# Designing a minibinder against a putative deaminase

The starting design is an 82-residue minibinder that lays its first strand alongside a strand of its target, a putative 2-iminobutanoate/2-iminopropanoate deaminase.

Target sequence: MVFLSGCIPLVPETMKVIEGGIEEQTRQAFRNFQAVLKASGCTTNDVVKTTVFLQSLGDFGKVNEIYAEIFGEHKPARSCVEVAKLPLGVLFEIEGIAVRK

Starting binder: SEIIFISLIAPNVAYLAEVEPLEDGTLDTDIYQVDLNKGEETLVKSFILDFGAGGELSEEDIRELKRRFKKLFEEIYKEENQ

Predicted complex (target, then binder):
Amino acid sequence: MVFLSGCIPLVPETMKVIEGGIEEQTRQAFRNFQAVLKASGCTTNDVVKTTVFLQSLGDFGKVNEIYAEIFGEHKPARSCVEVAKLPLGVLFEIEGIAVRK
Amino acid sequence: SEIIFISLIAPNVAYLAEVEPLEDGTLDTDIYQVDLNKGEETLVKSFILDFGAGGELSEEDIRELKRRFKKLFEEIYKEENQ
Repeated sequence: MVFLSGCIPLVPETMKVIEGGIEEQTRQAFRNFQAVLKASGCTTNDVVKTTVFLQSLGDFGKVNEIYAEIFGEHKPARSCVEVAKLPLGVLFEIEGIAVRK
Repeated sequence: SEIIFISLIAPNVAYLAEVEPLEDGTLDTDIYQVDLNKGEETLVKSFILDFGAGGELSEEDIRELKRRFKKLFEEIYKEENQ
């Protein structure tokens, strides 16, 4: 079992929040998520559970489009939660559980 | 099966804790630094963690371990860059 800490929209080279709105932030957080998966010997196809944290559920439609693009036909179990505050005031965070192989 | 905790901690650097529960209820723990550009893992710390779990790790145990390991990764990173 691989437990991935929450990935937020930090640019890895600077560790600062990426400029832009929900679309830019969601894509950067997913880039970080995929990089951390690769470092643990996994791909998105190995993910069995995700938890998505949103500053606003009003963003869910756009987030879901990107999410579906990233996971394709693979459909991990998903929880999506609106939260009062995310670290550094970001709009999106994702954590996950994967199984290697 | 092994249990892995992984976090992005710094520019292009992740830390990975590989954890194996032992028969005595302790956790055999190896910490690796992962260079995300090269894909190279370097062992940076090994220890036995007496976590006090009397059996299988619960969801609450996993949440606590995630928090402890993230804090430890940040401390290791800070020490190496000071």

Binder Glu2, Ile4 and Ile6 form backbone hydrogen bonds along target Met1, Phe3 and Ser5, while binder Ile3, Phe5 and Ile62 gather around target Phe3. Every structure and every verdict on binding here comes from prediction, not measurement.

Each mutant is built from and compared with the current lead, initially the starting design. Residues belong to the binder unless marked as the target's.

## The pairing strand and its surroundings

Problem: Glu2 pairs with target Met1 and forms a salt bridge to target Arg100. Ala10 grazes target Pro12 and Met15, Asn12 bonds to the backbone of target Pro12, and Ile62 meets target Phe3. What do E2Y, A10Q, N12F and I62F do?

Solution: Computed binding goes down sharply. Phe62 reaches target Met1 and Phe3, but the bonds at positions 2 and 12 vanish, which may loosen both ends of the strand.

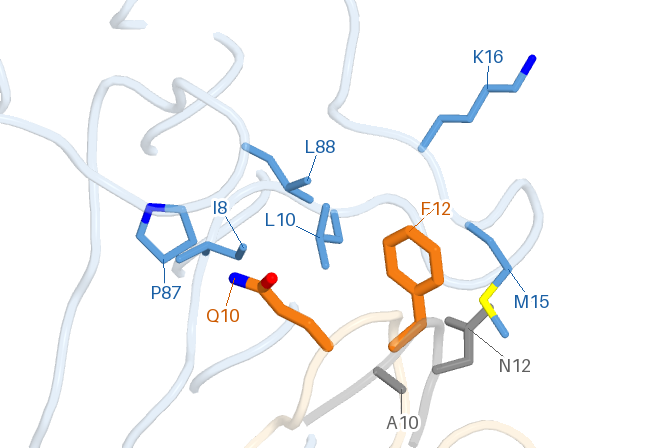
N12F and A10Q near target Leu10 and Met15, with the old binder overlaid on the new pose (old side chains gray, new orange, target blue). In every panel, a dashed line is a polar contact in that particular model; the description keeps to bonds found in a majority of the models.

Problem: E2L removes the charge facing target Arg100, and I9F enlarges a residue brushing target Met15. How does the pair fare?

Solution: It is predicted to be deleterious. Leu2 keeps the backbone bond and Phe9 gains nothing, so the lost salt bridge is a plausible cause.

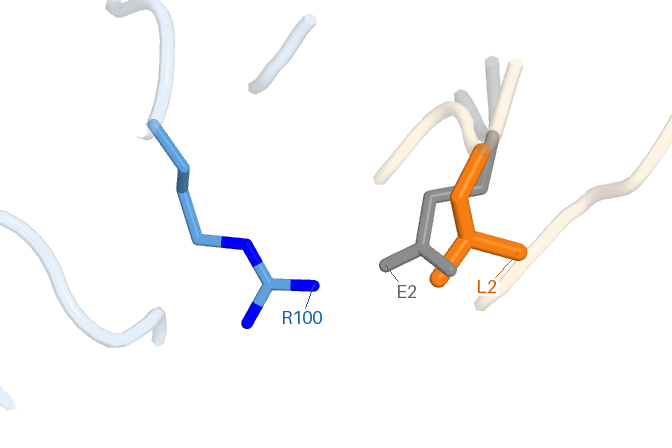
E2L beside target Arg100.

Problem: Ile6 nestles among target Leu4, Val36, Ala39 and Ser40, Ala10 grazes target Pro12, and Val34 rests on target Ala39. What follows from I6F, A10L and V34L?

Solution: This mutant is expected to be a far weaker binder. No reliable pose emerges, perhaps because larger side chains crowd the target helix.

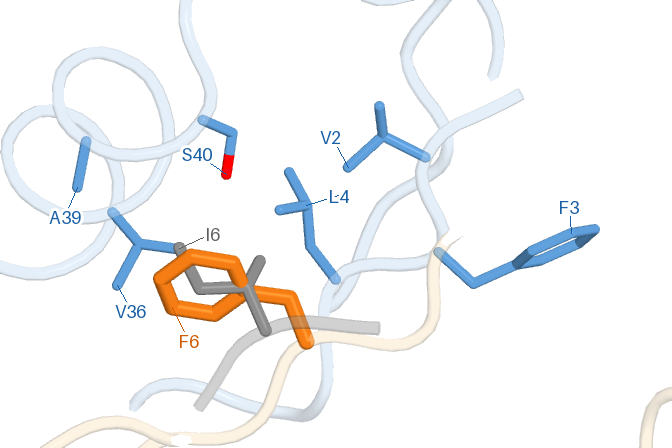
I6F among target Leu4, Val36, Ala39 and Ser40.

Problem: Lys66 forms a salt bridge with target Glu95, while Gly52, Gly55 and Arg68 make no lasting contact. What about G52K, G55E, K66M and R68Y?

Solution: The set is predicted to be neutral and is not kept. Met66 settles on target Ser5, and Arg63 takes over the salt bridge, probably compensating.

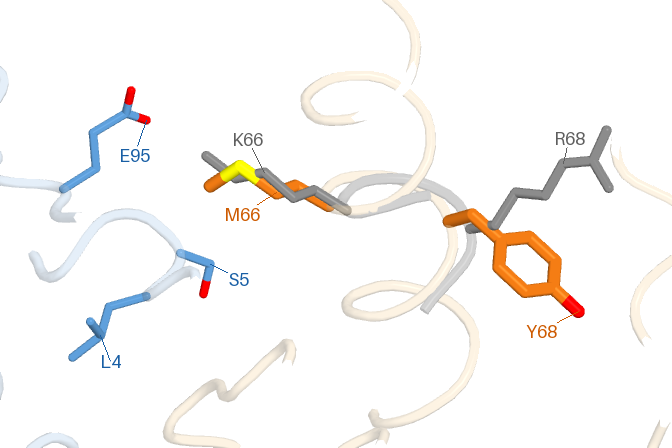
K66M and R68Y with target Leu4, Ser5 and Glu95.

Problem: Phe5 touches target Phe3, Ser7 hydrogen-bonds to target Ser5, Leu8 meets target Asn32, and Leu36 skims target Ala35 and Ala39. How do F5T, S7E, L8F and L36R perform?

Solution: They are predicted to be very damaging. The binder cannot be placed with confidence; losing a ring and adding charges near nonpolar surface could both contribute.

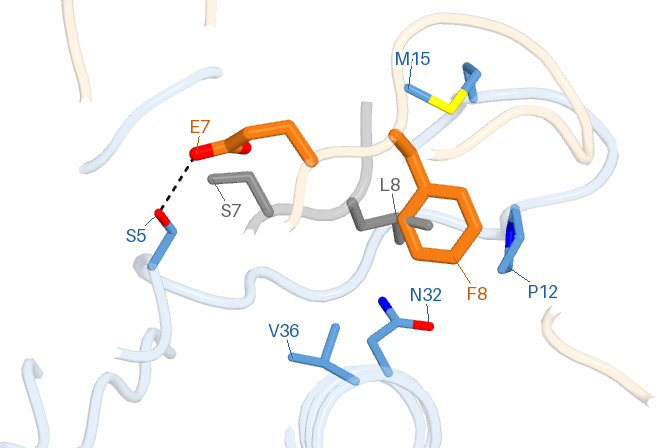
L8F and S7E near target Ser5, Asn32 and Val36.

Problem: E2D and K66L alter the partners of target Arg100 and Glu95, while I6D and L8V alter residues lying against the target helix. What happens?

Solution: Computed binding drops steeply, and no convincing pose remains. Burying aspartate beside target Leu4 and Val36 is a likely cost, though it is not tested alone.

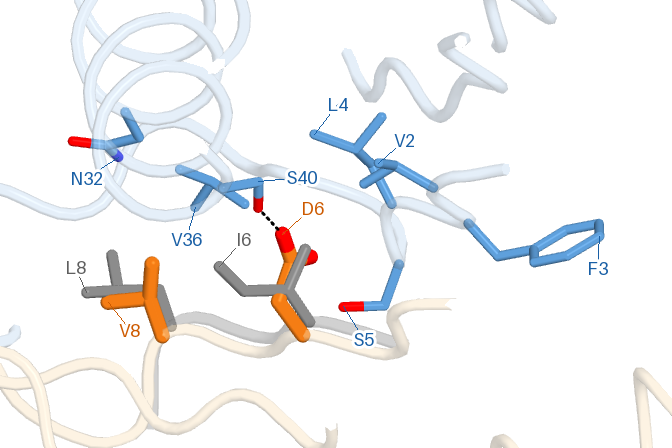
I6D and L8V near target Leu4, Asn32 and Val36.

Problem: Glu2 pairs with target Arg100, Ile4 lies on target Val2 and Arg100, and Ile9 and Ala10 brush target Met15. What comes of E2R, I4Y, I9V and A10R?

Solution: A weaker binder is expected. Arg10 gains contact with target Met15, but positions 2 and 4 both let go of target Arg100, which Arg2 may repel.

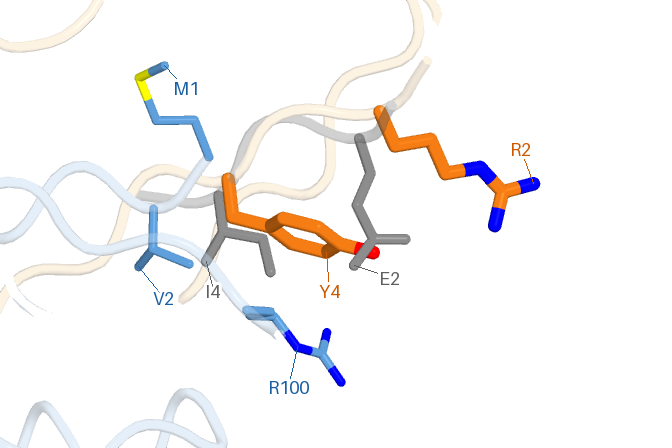
I4Y and E2R beside target Met1, Val2 and Arg100.

## The target's loop, helix and strand edge

Problem: Pro11 leans on target Glu13 and Met15, and Gly39 has no steady partner. What is the effect of P11G and G39E?

Solution: The pair is predicted to be beneficial, and this mutant becomes the current lead. Gly11 only skims the target loop, but Glu39 forms a salt bridge with target Lys38, the likelier source of the gain.

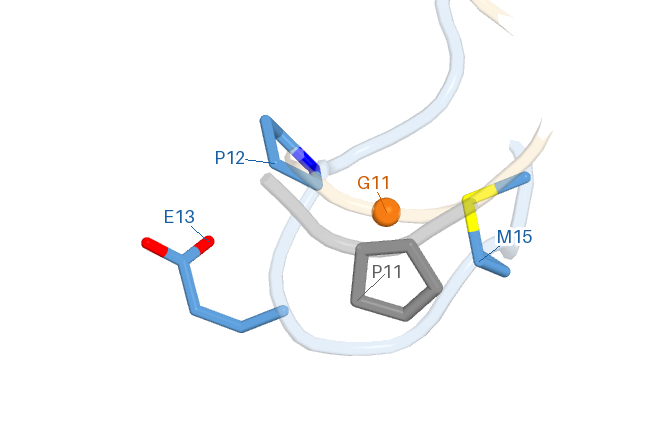
P11G beside target Pro12, Glu13 and Met15.

Problem: Ile6 sits against target Leu4 and Val36, Gly11 grazes target Pro12, Glu18 grazes target Arg100, and Asn37 is free of the target. What do I6A, G11P, E18Y and N37D change?

Solution: They are predicted to be tolerated, without displacing the lead. Ala6 keeps the strand pairing, Pro11 rests on target Pro12, and Tyr18 hydrogen-bonds to target Arg100. The new contacts may offset the packing lost at position 6.

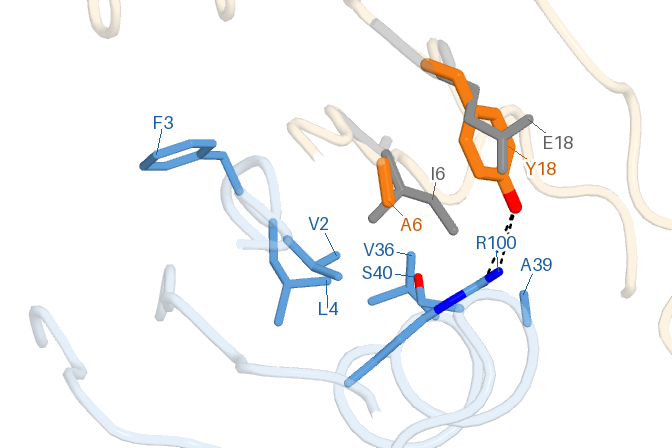
I6A and E18Y with target Leu4, Val36 and Arg100.

Problem: In the current lead, Glu2 pairs with the backbone of target Met1, and Ile4 covers target Val2. How do E2Q and I4E fare?

Solution: Computed binding goes down. The backbone bonds persist and Glu4 adds a salt bridge to target Arg100, so the contacts do not explain the decline.

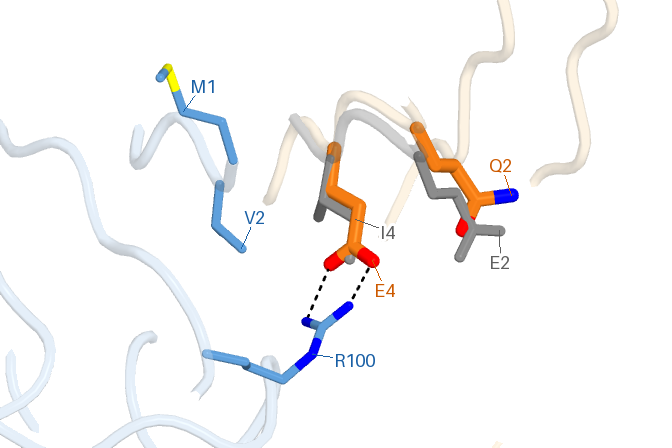
I4E and E2Q beside target Met1, Val2 and Arg100.

Problem: Ser7 bonds to target Ser5, Leu8 touches target Asn32, Lys66 pairs with target Glu95, and Glu74 has no partner. What follows from S7K, L8Y, K66M and E74Y?

Solution: The mutant is expected to be a stronger binder and takes the lead. Lys7 lies along target Ser5 and bonds to the backbone of target Gly6, while Tyr8 spans target Leu10 and Asn32. Their longer reach probably matters most, since Met66 makes only glancing contact and Tyr74 none.

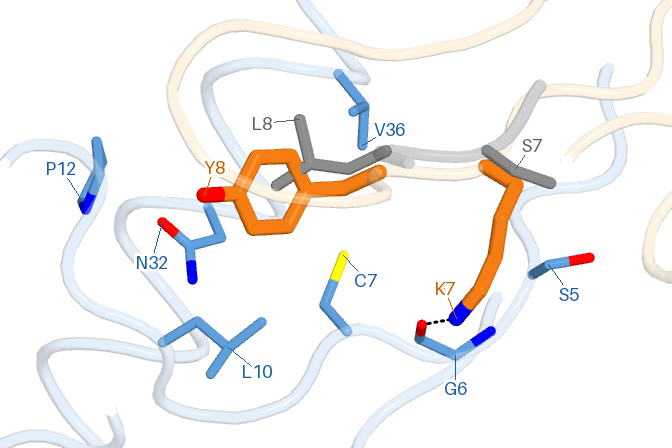
L8Y and S7K near target Ser5, Gly6, Leu10 and Asn32.

Problem: Ile4 covers target Val2, Asn12 now just brushes target Pro12, and Glu41 skims target Ala39. What about I4E, N12Y and E41R?

Solution: The combination is predicted to be very harmful. With no trustworthy pose, contacts cannot show which mutation is responsible.

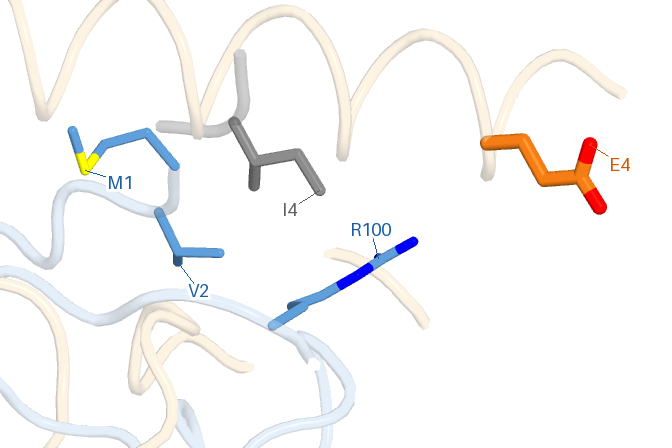
I4E overlaid on the earlier pose, near target Val2 and Arg100.

Problem: Lys7 holds target Gly6, Tyr8 meets target Leu10 and Asn32, Leu36 rests on target Ala35 and Val36, and Glu41 skims target Ala39. What do K7Y, Y8L, L36Y and E41I do?

Solution: Computed binding falls a long way, and the pose is uncertain. Earlier leads dock with Leu8, so the new tyrosines, which may crowd the interface, are stronger suspects.

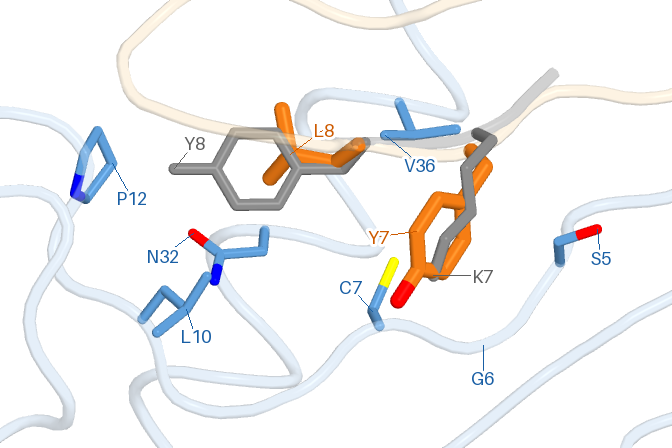
Y8L and K7Y near target Gly6, Leu10 and Asn32.

Problem: Phe5 contacts target Phe3, Leu36 contacts the target helix, and Tyr77 grazes target Met15. How do F5W, L36T and Y77V perform?

Solution: They are predicted to be strongly deleterious. No dependable complex is modelled; tryptophan may be too bulky here, and threonine may cover the helix poorly.

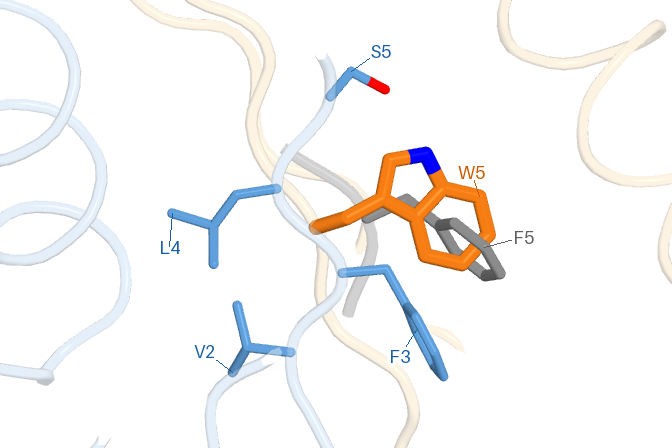
F5W overlaid on the earlier pose, near target Phe3 and Ser5.

## Around target Val2, Phe3 and Arg100

Problem: Ile4 lies on target Val2, and Lys70 has no stable contact. What results from I4E with K70T?

Solution: This pair is predicted to be damaging. Glu4 again reaches target Arg100, Thr70 brushes target Ser5, and Leu36 loses target Ala35. The salt bridge, it seems, is not enough to bring a gain.

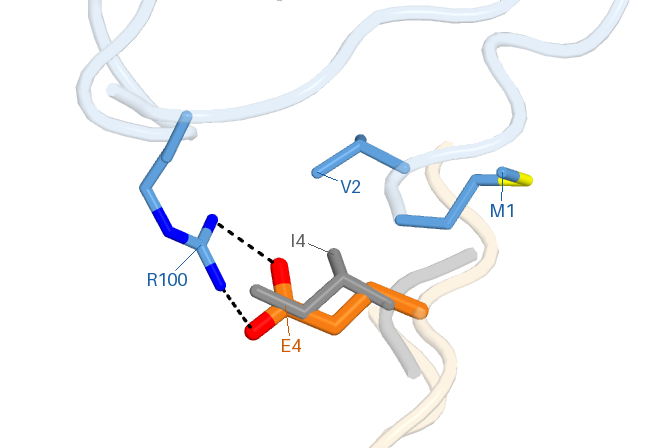
I4E beside target Met1, Val2 and Arg100.

Problem: Ile3 touches target Phe3, Ile4 touches target Val2, and Glu80 has no partner. What about I3Y, I4E and E80L?

Solution: The set is predicted to be harmless, and the lead stays. Tyr3 lies against target Phe3, Glu4 pairs with target Arg100, and Glu2 regains a backbone bond to target Met1 that the lead lacks. The aromatic contact may balance a cost of I4E.

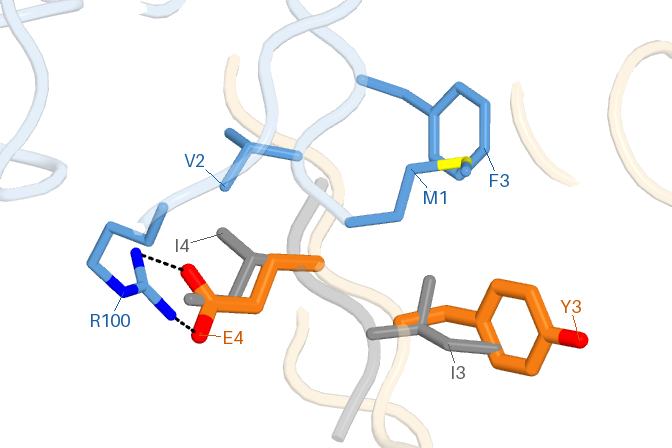
I4E and I3Y near target Val2, Phe3 and Arg100.

Problem: Ile6 meets target Leu4 and Val36, Lys7 bonds to target Gly6, Gly11 skims target Pro12, and Glu39 pairs with target Lys38. What comes of I6T, K7Q, G11F and E39L?

Solution: A much weaker binder is expected. Its placement is unresolved, plausibly because nonpolar packing and a salt bridge are disturbed together.

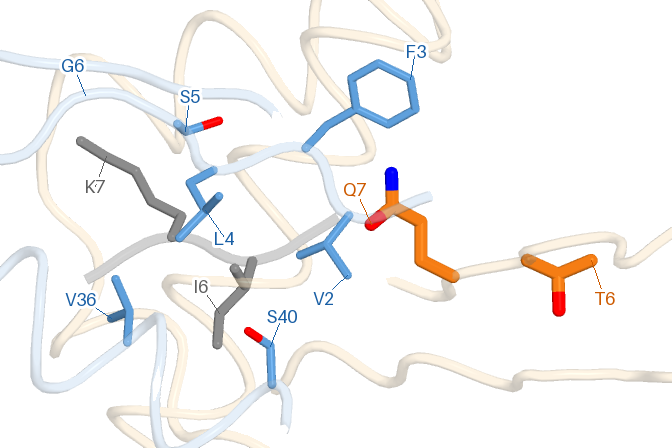
I6T and K7Q overlaid on the earlier pose, near target Leu4, Gly6 and Val36.

Problem: Ile3 and Ile4 contact target Phe3 and Val2, Asn12 brushes target Pro12, and Ile48 makes no steady contact. How do I3Y, I4E, N12Y and I48T fare?

Solution: They are predicted to be advantageous, and all are carried forward. Tyr3 and Glu4 repeat their contacts, while Tyr12 covers target Pro12 and Glu13 and hydrogen-bonds to the latter. Comparison with the neutral I3Y, I4E and E80L mutant points to Tyr12, although I48T is not excluded and N12Y also appears in a very harmful set.

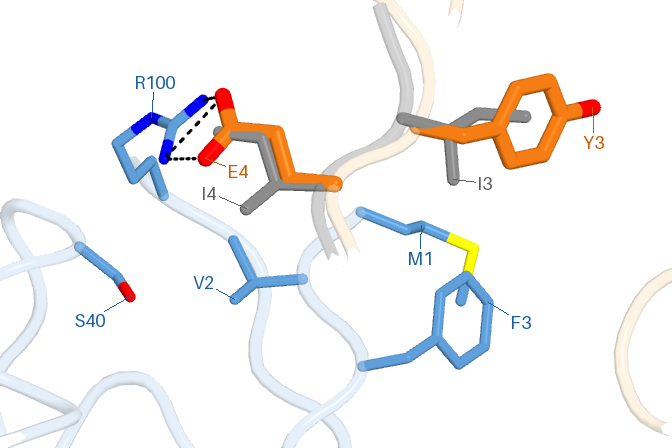
I4E and I3Y with target Met1, Val2, Phe3 and Arg100.

Problem: Glu4 touches target Val2 and pairs with target Arg100, Gln33 has no partner, and Glu41 skims target Ala39. What do E4A, Q33R and E41R do?

Solution: Computed binding goes up, giving a new lead. Ala4 retains the backbone bonds and the contact with target Val2, and neither new arginine engages the target. Ser1's backbone and Glu18 now hold target Arg100, suggesting that the small side chain frees it for other partners.

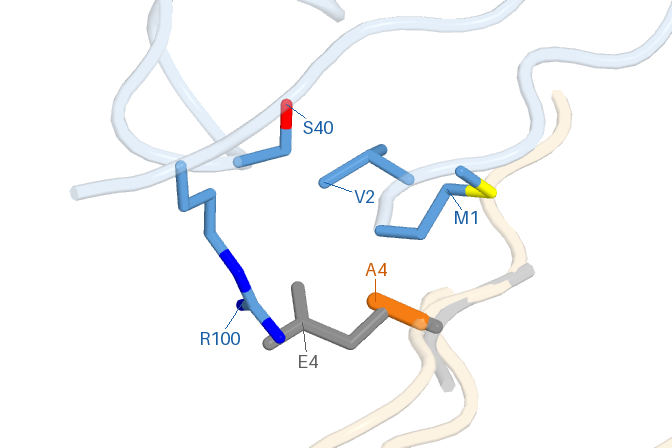
E4A beside target Met1, Val2 and Arg100.

## The whole interface

This last lead is the best overall and is expected to be a far stronger binder than the start. It carries I3Y, I4A, S7K, L8Y, P11G, N12Y, Q33R, G39E, E41R, I48T, K66M and E74Y.

Final binder: SEYAFIKYIAGYVAYLAEVEPLEDGTLDTDIYRVDLNKEERTLVKSFTLDFGAGGELSEEDIRELMRRFKKLFYEIYKEENQ

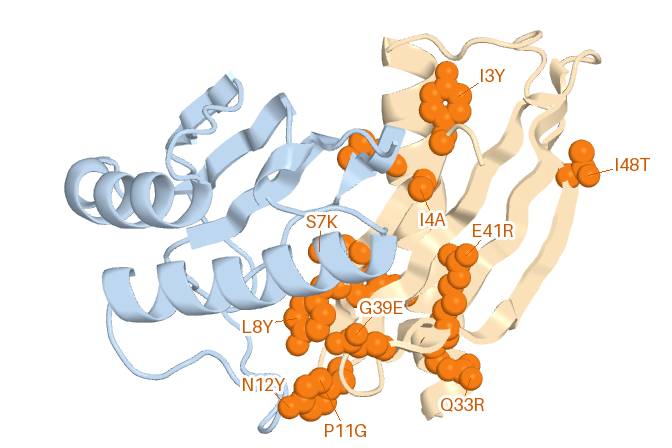
The final complex, with the target pale blue, the binder pale orange and mutated side chains as orange spheres.

The predictions favor a strand whose positions 2, 4 and 6 pair with the target backbone. Around target Phe3 they favor aromatic and nonpolar side chains: Tyr3, Phe5, Ile62 and Met66. Alanine suffices at position 4, and aliphatic residues suit positions 6 and 36 against the target helix. Lys7, Tyr8 and Tyr12 extend the interface to the target loop, while acidic Glu18 and Glu39 complement target Arg100 and Lys38.

The predictions disfavor mutants with aromatic or polar residues at position 6, or with replacements for Glu2, Phe5 or Leu36, and they do not reliably reward a salt bridge from position 4. Because every mutant combines mutations, each of these preferences remains an inference.